Q: The target is the bacterial NGG1p interacting factor NIF3.

Target sequence: MYLIGCYVPESHLEKVKTALFEKGGGQLGNYDCCAWQTRGTGQFRPLAHSTPFSGETGKIHREDEYKLELICKNDIVGDIIETLIRVHPYETPAYHVIKMETVDIPTSTES

Starting minibinder: GLSPEVKELLRSIAKTYMDAVFKKGLDAREAKELVKEAFEELKDYGVSVEDAVKGLREEFKDLPKQPGGGRVVRSLIDILIKFFQ

Modelled complex:
Amino acid sequence: MYLIGCYVPESHLEKVKTALFEKGGGQLGNYDCCAWQTRGTGQFRPLAHSTPFSGETGKIHREDEYKLELICKNDIVGDIIETLIRVHPYETPAYHVIKMETVDIPTSTES
Amino acid sequence: GLSPEVKELLRSIAKTYMDAVFKKGLDAREAKELVKEAFEELKDYGVSVEDAVKGLREEFKDLPKQPGGGRVVRSLIDILIKFFQ
Repeated sequence: MYLIGCYVPESHLEKVKTALFEKGGGQLGNYDCCAWQTRGTGQFRPLAHSTPFSGETGKIHREDEYKLELICKNDIVGDIIETLIRVHPYETPAYHVIKMETVDIPTSTES
Repeated sequence: GLSPEVKELLRSIAKTYMDAVFKKGLDAREAKELVKEAFEELKDYGVSVEDAVKGLREEFKDLPKQPGGGRVVRSLIDILIKFFQ
């Protein structure tokens, strides 16, 4: 299983979730459409080398956004990330992919 | 100086792109397609990429601020730079 996290403006939160669910994201046992989301403040400062003609270098930009988290199976993670990039309102969206460990929990032995 | 025609074109690009993202809910690829012909026209005027970026930033100053707006401005500038090479 992978944990997928990305950062989305409120205007596109539901559109992005729907697209990822349609690709099989957020499925867990007998449940689908599983996600976690939280409102927060993102920030960034453009660097001179990243945009040779930019006039905005040196200023921190702060904006309200959502962190969206959901899980997906290993075999679809590529399709999930491709979909995220395609439907996102930003040209280069911020996201991360974390491999989740499988932990075997012993079932209680009947006594 | 940018000509009145180039300033009008840059204003149209800025407004069209922002409305595509925030009013129409379009993704970056869809919004880019709406301004692609205007970018071609901008190149035909012979405007340098530096002047185009500066002019575009000026037009965004007059647009309403909204959540995600600064990142969308950044996305559009990155698209413009890639288009001009």

A: The structures and binding effects are all computed rather than measured, so they may be mistaken.

Q: With the starting design as the template, the first mutant combines R71W and R74S in helix 4. What do those arginines touch, and how does it fare?

A: Arg71 lies against the target's Phe44 and Tyr90 and forms a salt bridge with its Glu65, while Arg74 only grazes target Pro46 and Thr51. The pair is predicted to impair binding, and the mutant cannot be placed reliably on the target. Arg71 has more to lose, but the two effects cannot be separated.

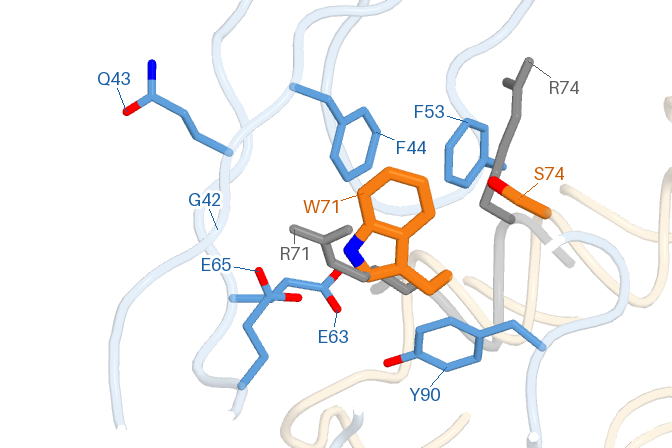
R71W and R74S near target Phe44, Glu65 and Tyr90, with old side chains in gray, new ones in orange and target residues in blue. Each close-up shows one of several predicted models, with close polar atoms joined by dashes; some don't hold up in repeat predictions, and the text doesn't count them.

Q: What about G69S, also in helix 4?

A: Gly69 just brushes the target's Glu63. The swap is predicted to be neutral, so the template stays. Serine makes equally little contact, which suggests that its hydroxyl adds nothing here.

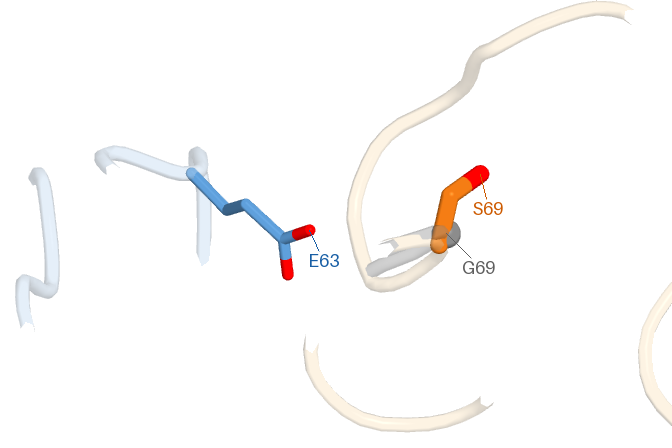
G69S beside target Glu63.

Q: How do G68Y and K82H do together?

A: The backbone of Gly68, in a loop, hydrogen-bonds to target Glu63, and Lys82 in helix 4 pairs with target Glu91. This mutant underperforms in silico, leaving its bound arrangement uncertain. Tyrosine may strain a loop shape that suits glycine, or the mostly uncharged histidine may be a poor partner for glutamate.

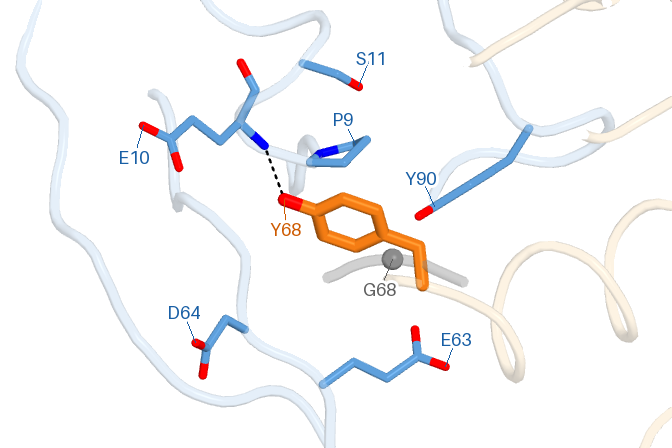
G68Y with target Pro9, Glu63 and Asp64.

Q: Suppose G69S comes with R71V?

A: Gly69 hardly meets the target, whereas Arg71 spans its Phe44, Tyr90 and Glu65. The calculation strongly disfavors this mutant and gives no dependable complex. Since G69S alone is neutral, R71V is the likely cause. Valine has neither arginine's reach nor its charge, and it is less at home in a helix.

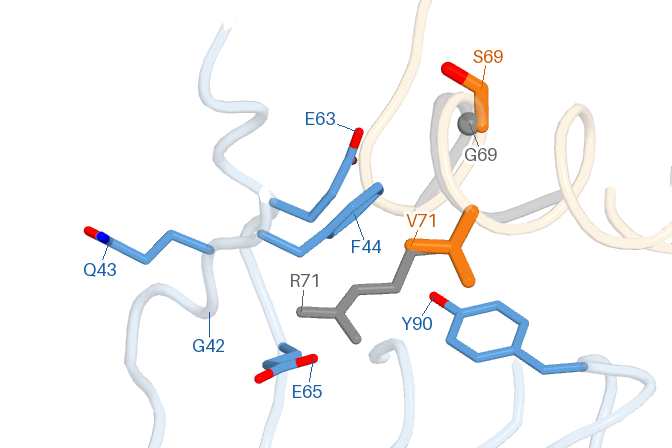
R71V and G69S near target Phe44, Glu63, Glu65 and Tyr90.

Q: And R71V with I79L?

A: Besides Arg71, this replaces Ile79, which rests against target Glu91 farther along helix 4. Binding is predicted to be greatly impaired, again with no trustworthy placement. The shared valine is the natural suspect, though a cost from leucine cannot be excluded.

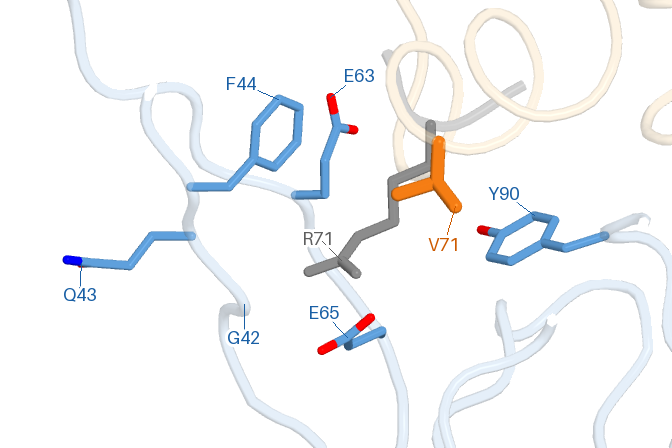
R71V facing target Phe44, Glu65 and Tyr90.

Q: What does G69R do?

A: Gly69 sits at the fringe of target Glu63. This mutant performs about like the template in silico and is not kept. Arg69 scarcely touches the glutamate despite their opposite charges, so it probably stays mostly in solvent. Other contacts shift, including binder Val72 leaving target Tyr90, with no net effect.

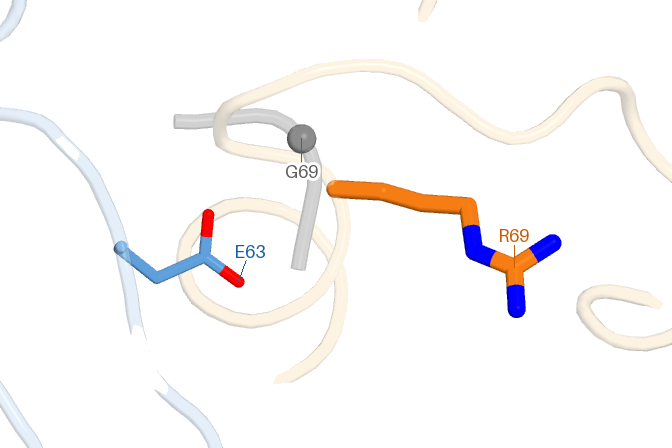
G69R next to target Glu63.

Q: What happens with V21N and V53W?

A: Val21 in helix 1 makes a backbone hydrogen bond to target His12, and the binder's Val53 in helix 3 presses against the target's Phe53. The combination is predicted to be highly deleterious, and its contacts are uncertain. Tryptophan could crowd the phenylalanine, or polar asparagine could unsettle helix 1.

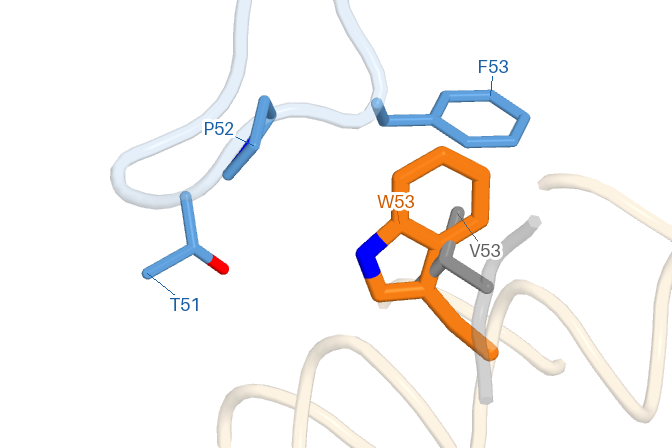
V53W near target Thr51, Pro52 and Phe53.

Q: How about D27S, in the loop before helix 2?

A: Asp27 leans on the target's Arg86 and Val87. The swap is predicted to improve binding greatly, and this mutant becomes the template. Ser27 keeps the Val87 contact and hydrogen-bonds to the backbone of Arg86. A likely reason is that a hydroxyl can donate a hydrogen to a backbone carbonyl, which a charged aspartate cannot. The gain comes even though binder Lys32 loses its salt bridge to target Glu91.

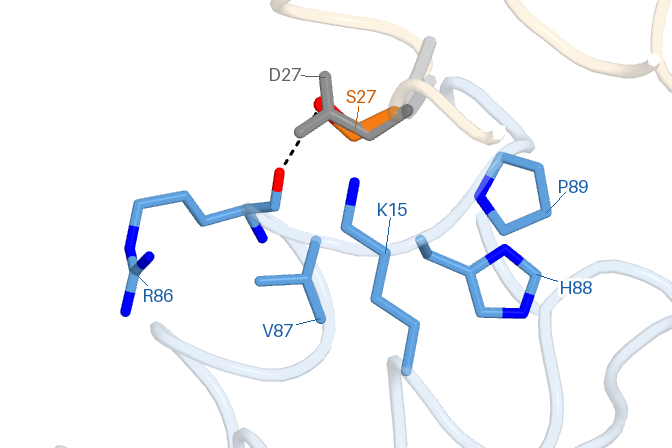
D27S beside target Arg86, Val87 and His88.

Q: On that template, what do G69S and G70R do?

A: Gly69 skims target Glu63, and Gly70, next in helix 4, bonds to it through the backbone. The mutant outperforms the template in silico, so both swaps carry forward. Arg70 retains the backbone bond and lays its side chain against target His61 and Glu63, while Ser69 remains marginal. That added surface, with a positive charge near an acid, plausibly explains the gain, although G70R is not tested alone.

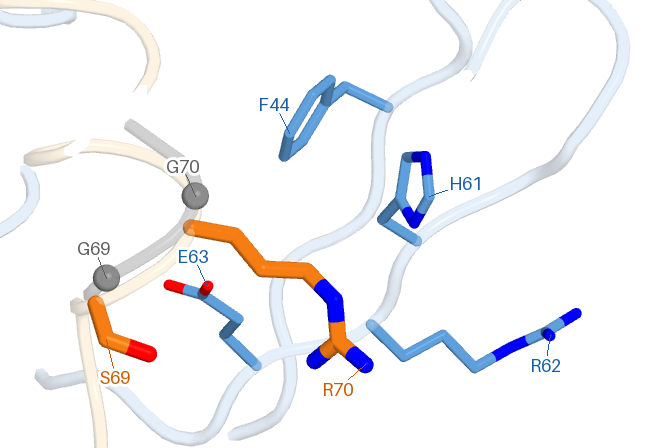
G70R and G69S with target His61 and Glu63.

Q: What is the effect of L26K?

A: Leu26, in the loop before helix 2, hydrogen-bonds to target His12 through its backbone. Predicted binding is essentially unchanged, and the template keeps leucine. Lysine makes the same bond, presumably because the side chain plays little part in it.

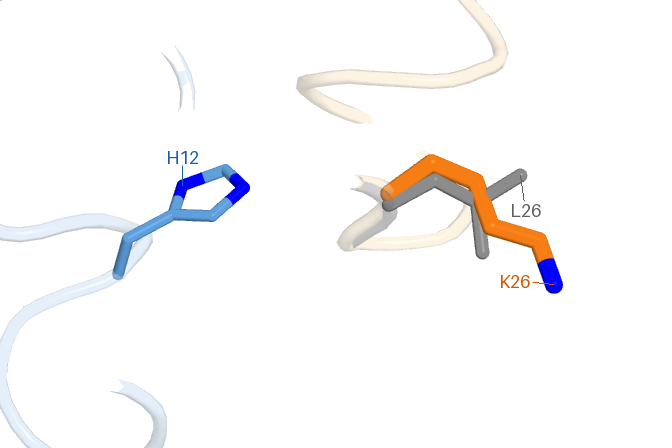
L26K beside target His12.

Q: And A28I, at the start of helix 2?

A: Ala28 shares a backbone-to-backbone hydrogen bond with target His88 and nestles against target Tyr90. Isoleucine is strongly disfavored by the calculation, which finds no convincing bound position. A larger side chain probably fits poorly where the two chains come so close.

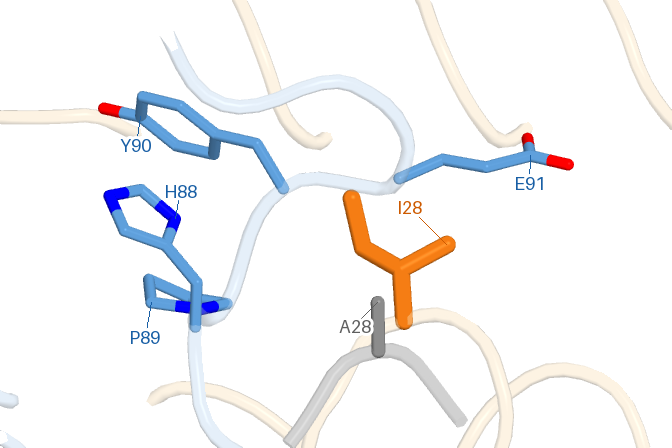
A28I near target His88, Pro89 and Tyr90.

Q: How does G25E fare?

A: The backbone of the loop residue Gly25 hydrogen-bonds to target Lys15. The swap is predicted to be deleterious. Yet Glu25 keeps that bond and adds another to target His12, so the contacts do not explain the result.

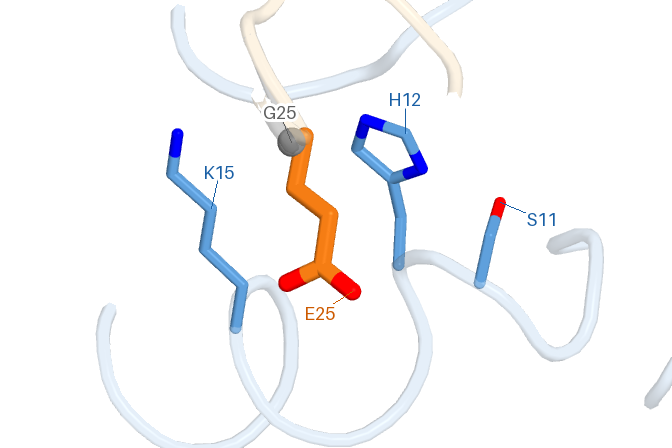
G25E with target Ser11, His12 and Lys15.

Q: What about V21Y together with R71D?

A: Val21 offers its backbone to target His12, and Arg71 still meets target Phe44, Tyr90 and Glu65. This mutant underperforms by a wide margin in silico, with no reliable picture of the complex. Aspartate would bring a short, negative side chain near Glu65, though the bulky tyrosine may contribute too.

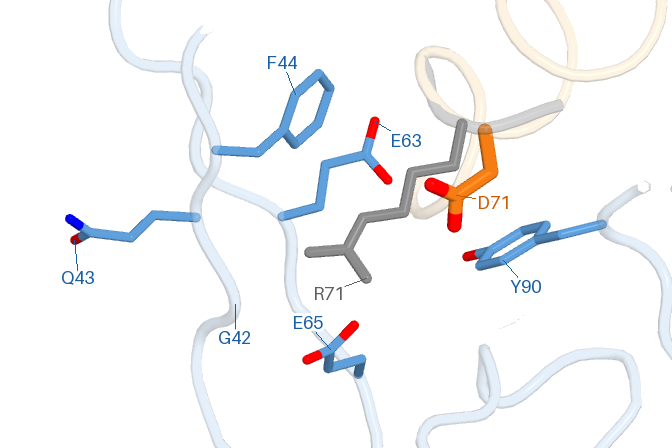
R71D laid onto the template's pose, near target Phe44, Glu65 and Tyr90.

Q: And if A28Y is paired with R70L?

A: Ala28 contacts target His88 and Tyr90, and Arg70 contacts target His61 and Glu63. The swaps are predicted to impair binding severely. Tyr28 keeps alanine's contacts, reaches target Pro89 and hydrogen-bonds to target Glu91, while Leu70 holds only His61. Meanwhile binder Ser75 loses its Tyr90 contact and its bond to the Glu91 backbone, and binder Arg71 loses its salt bridge. The tyrosine may win its contacts by displacing helix 4, but either swap could be responsible.

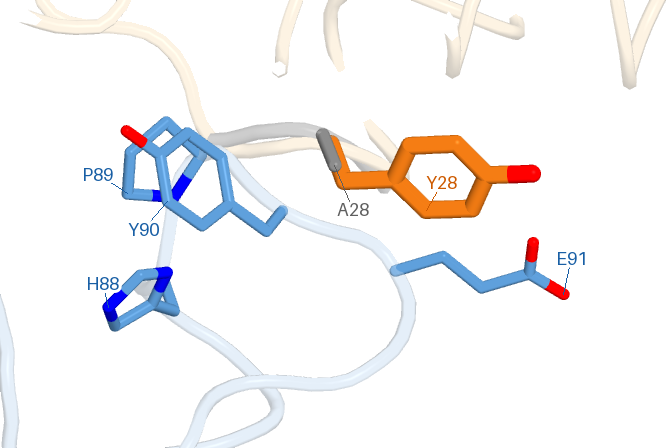
A28Y among target His88, Pro89, Tyr90 and Glu91.

Q: What comes of V72R?

A: Val72 in helix 4 sits against target Tyr90. The calculation heavily disfavors arginine here. It still touches Tyr90 and hydrogen-bonds to target Ser11, and new salt bridges appear elsewhere. However, binder Val49 and Glu50 come away from target Phe53, and binder Arg57 from target Ser54. Fitting the long side chain may tilt the binder and loosen helix 3.

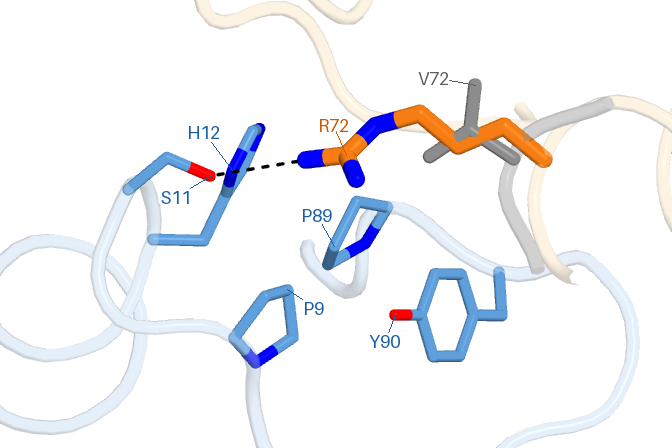
V72R near target Ser11 and Tyr90.

Q: How does S69H compare with the template?

A: Ser69 has only a glancing contact with target Glu63. Histidine is predicted to be neutral and is not adopted. It stays just as peripheral. Binder Arg71 loses its salt bridge to target Glu65, and binder Ile81 leaves target Phe53, hinting that neither contact is indispensable.

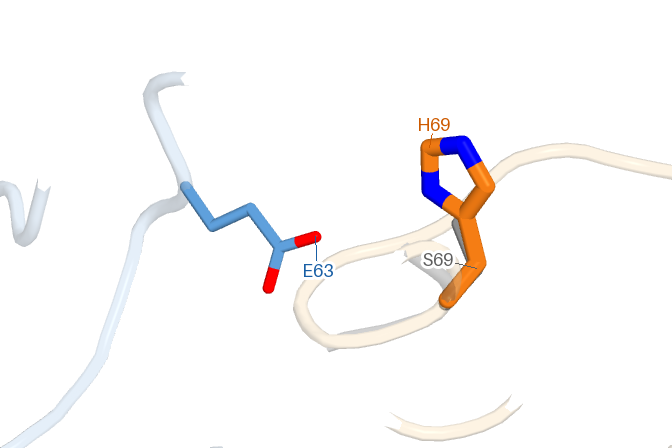
S69H beside target Glu63.

Q: What about P67H, in the loop before helix 4?

A: Pro67 lightly touches target Pro9, Glu63 and Asp64. The mutant underperforms in silico. His67 hydrogen-bonds to target Glu10 and Asp64, but its neighbor Gly68 loses the backbone bond to Glu63. Proline's rigidity may hold the loop in a shape that is worth more than the new bonds.

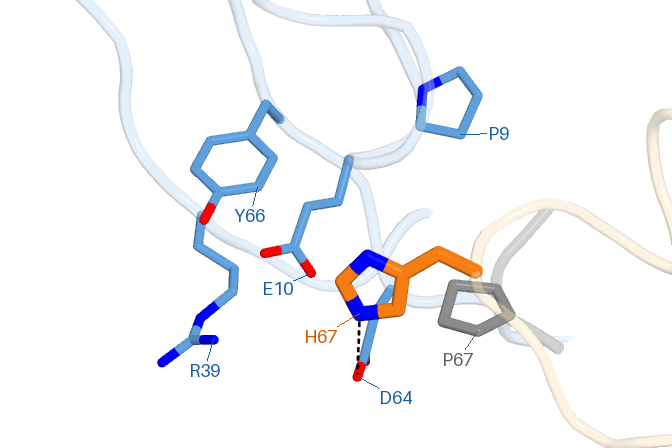
P67H with target Pro9, Glu10 and Asp64.

Q: Which design comes out best overall?

A: It is the template carrying D27S, G69S and G70R, which is predicted to bind far better than the start.

Its sequence: GLSPEVKELLRSIAKTYMDAVFKKGLSAREAKELVKEAFEELKDYGVSVEDAVKGLREEFKDLPKQPGSRRVVRSLIDILIKFFQ

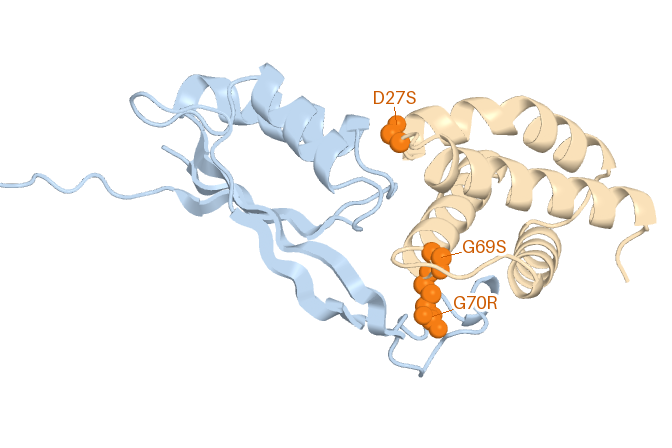
The final complex, with the target in pale blue, the binder in pale orange and the side chains that differ from the start as orange spheres.

Q: What does this target want from a binder?

A: The predictions favor small residues where the binder meets the target's stretch from Arg86 to Tyr90, namely a hydrogen-bond donor such as serine at binder position 27 and alanine at 28. In helix 4 they favor long, positive side chains, with Arg70 against target His61 and Glu63, and Arg71 across target Phe44, Tyr90 and Glu65. Every mutant lacking Arg71 is disfavored, though each also carries a second swap.

The modelled interface also rests on compact Val72 against target Tyr90, on Ser75, Ile79 and Lys82 around target Glu91, and on Val49, Glu50 and Val53 against target Phe53. The backbones of binder Val21, Gly25 and Leu26 hold target His12 and Lys15.

Binder positions 26 and 69 tolerate the swaps tried. The predictions argue against adding bulk at 28 or 72, and for keeping Gly25 and Pro67 in the loops, even when a replacement offers extra hydrogen bonds.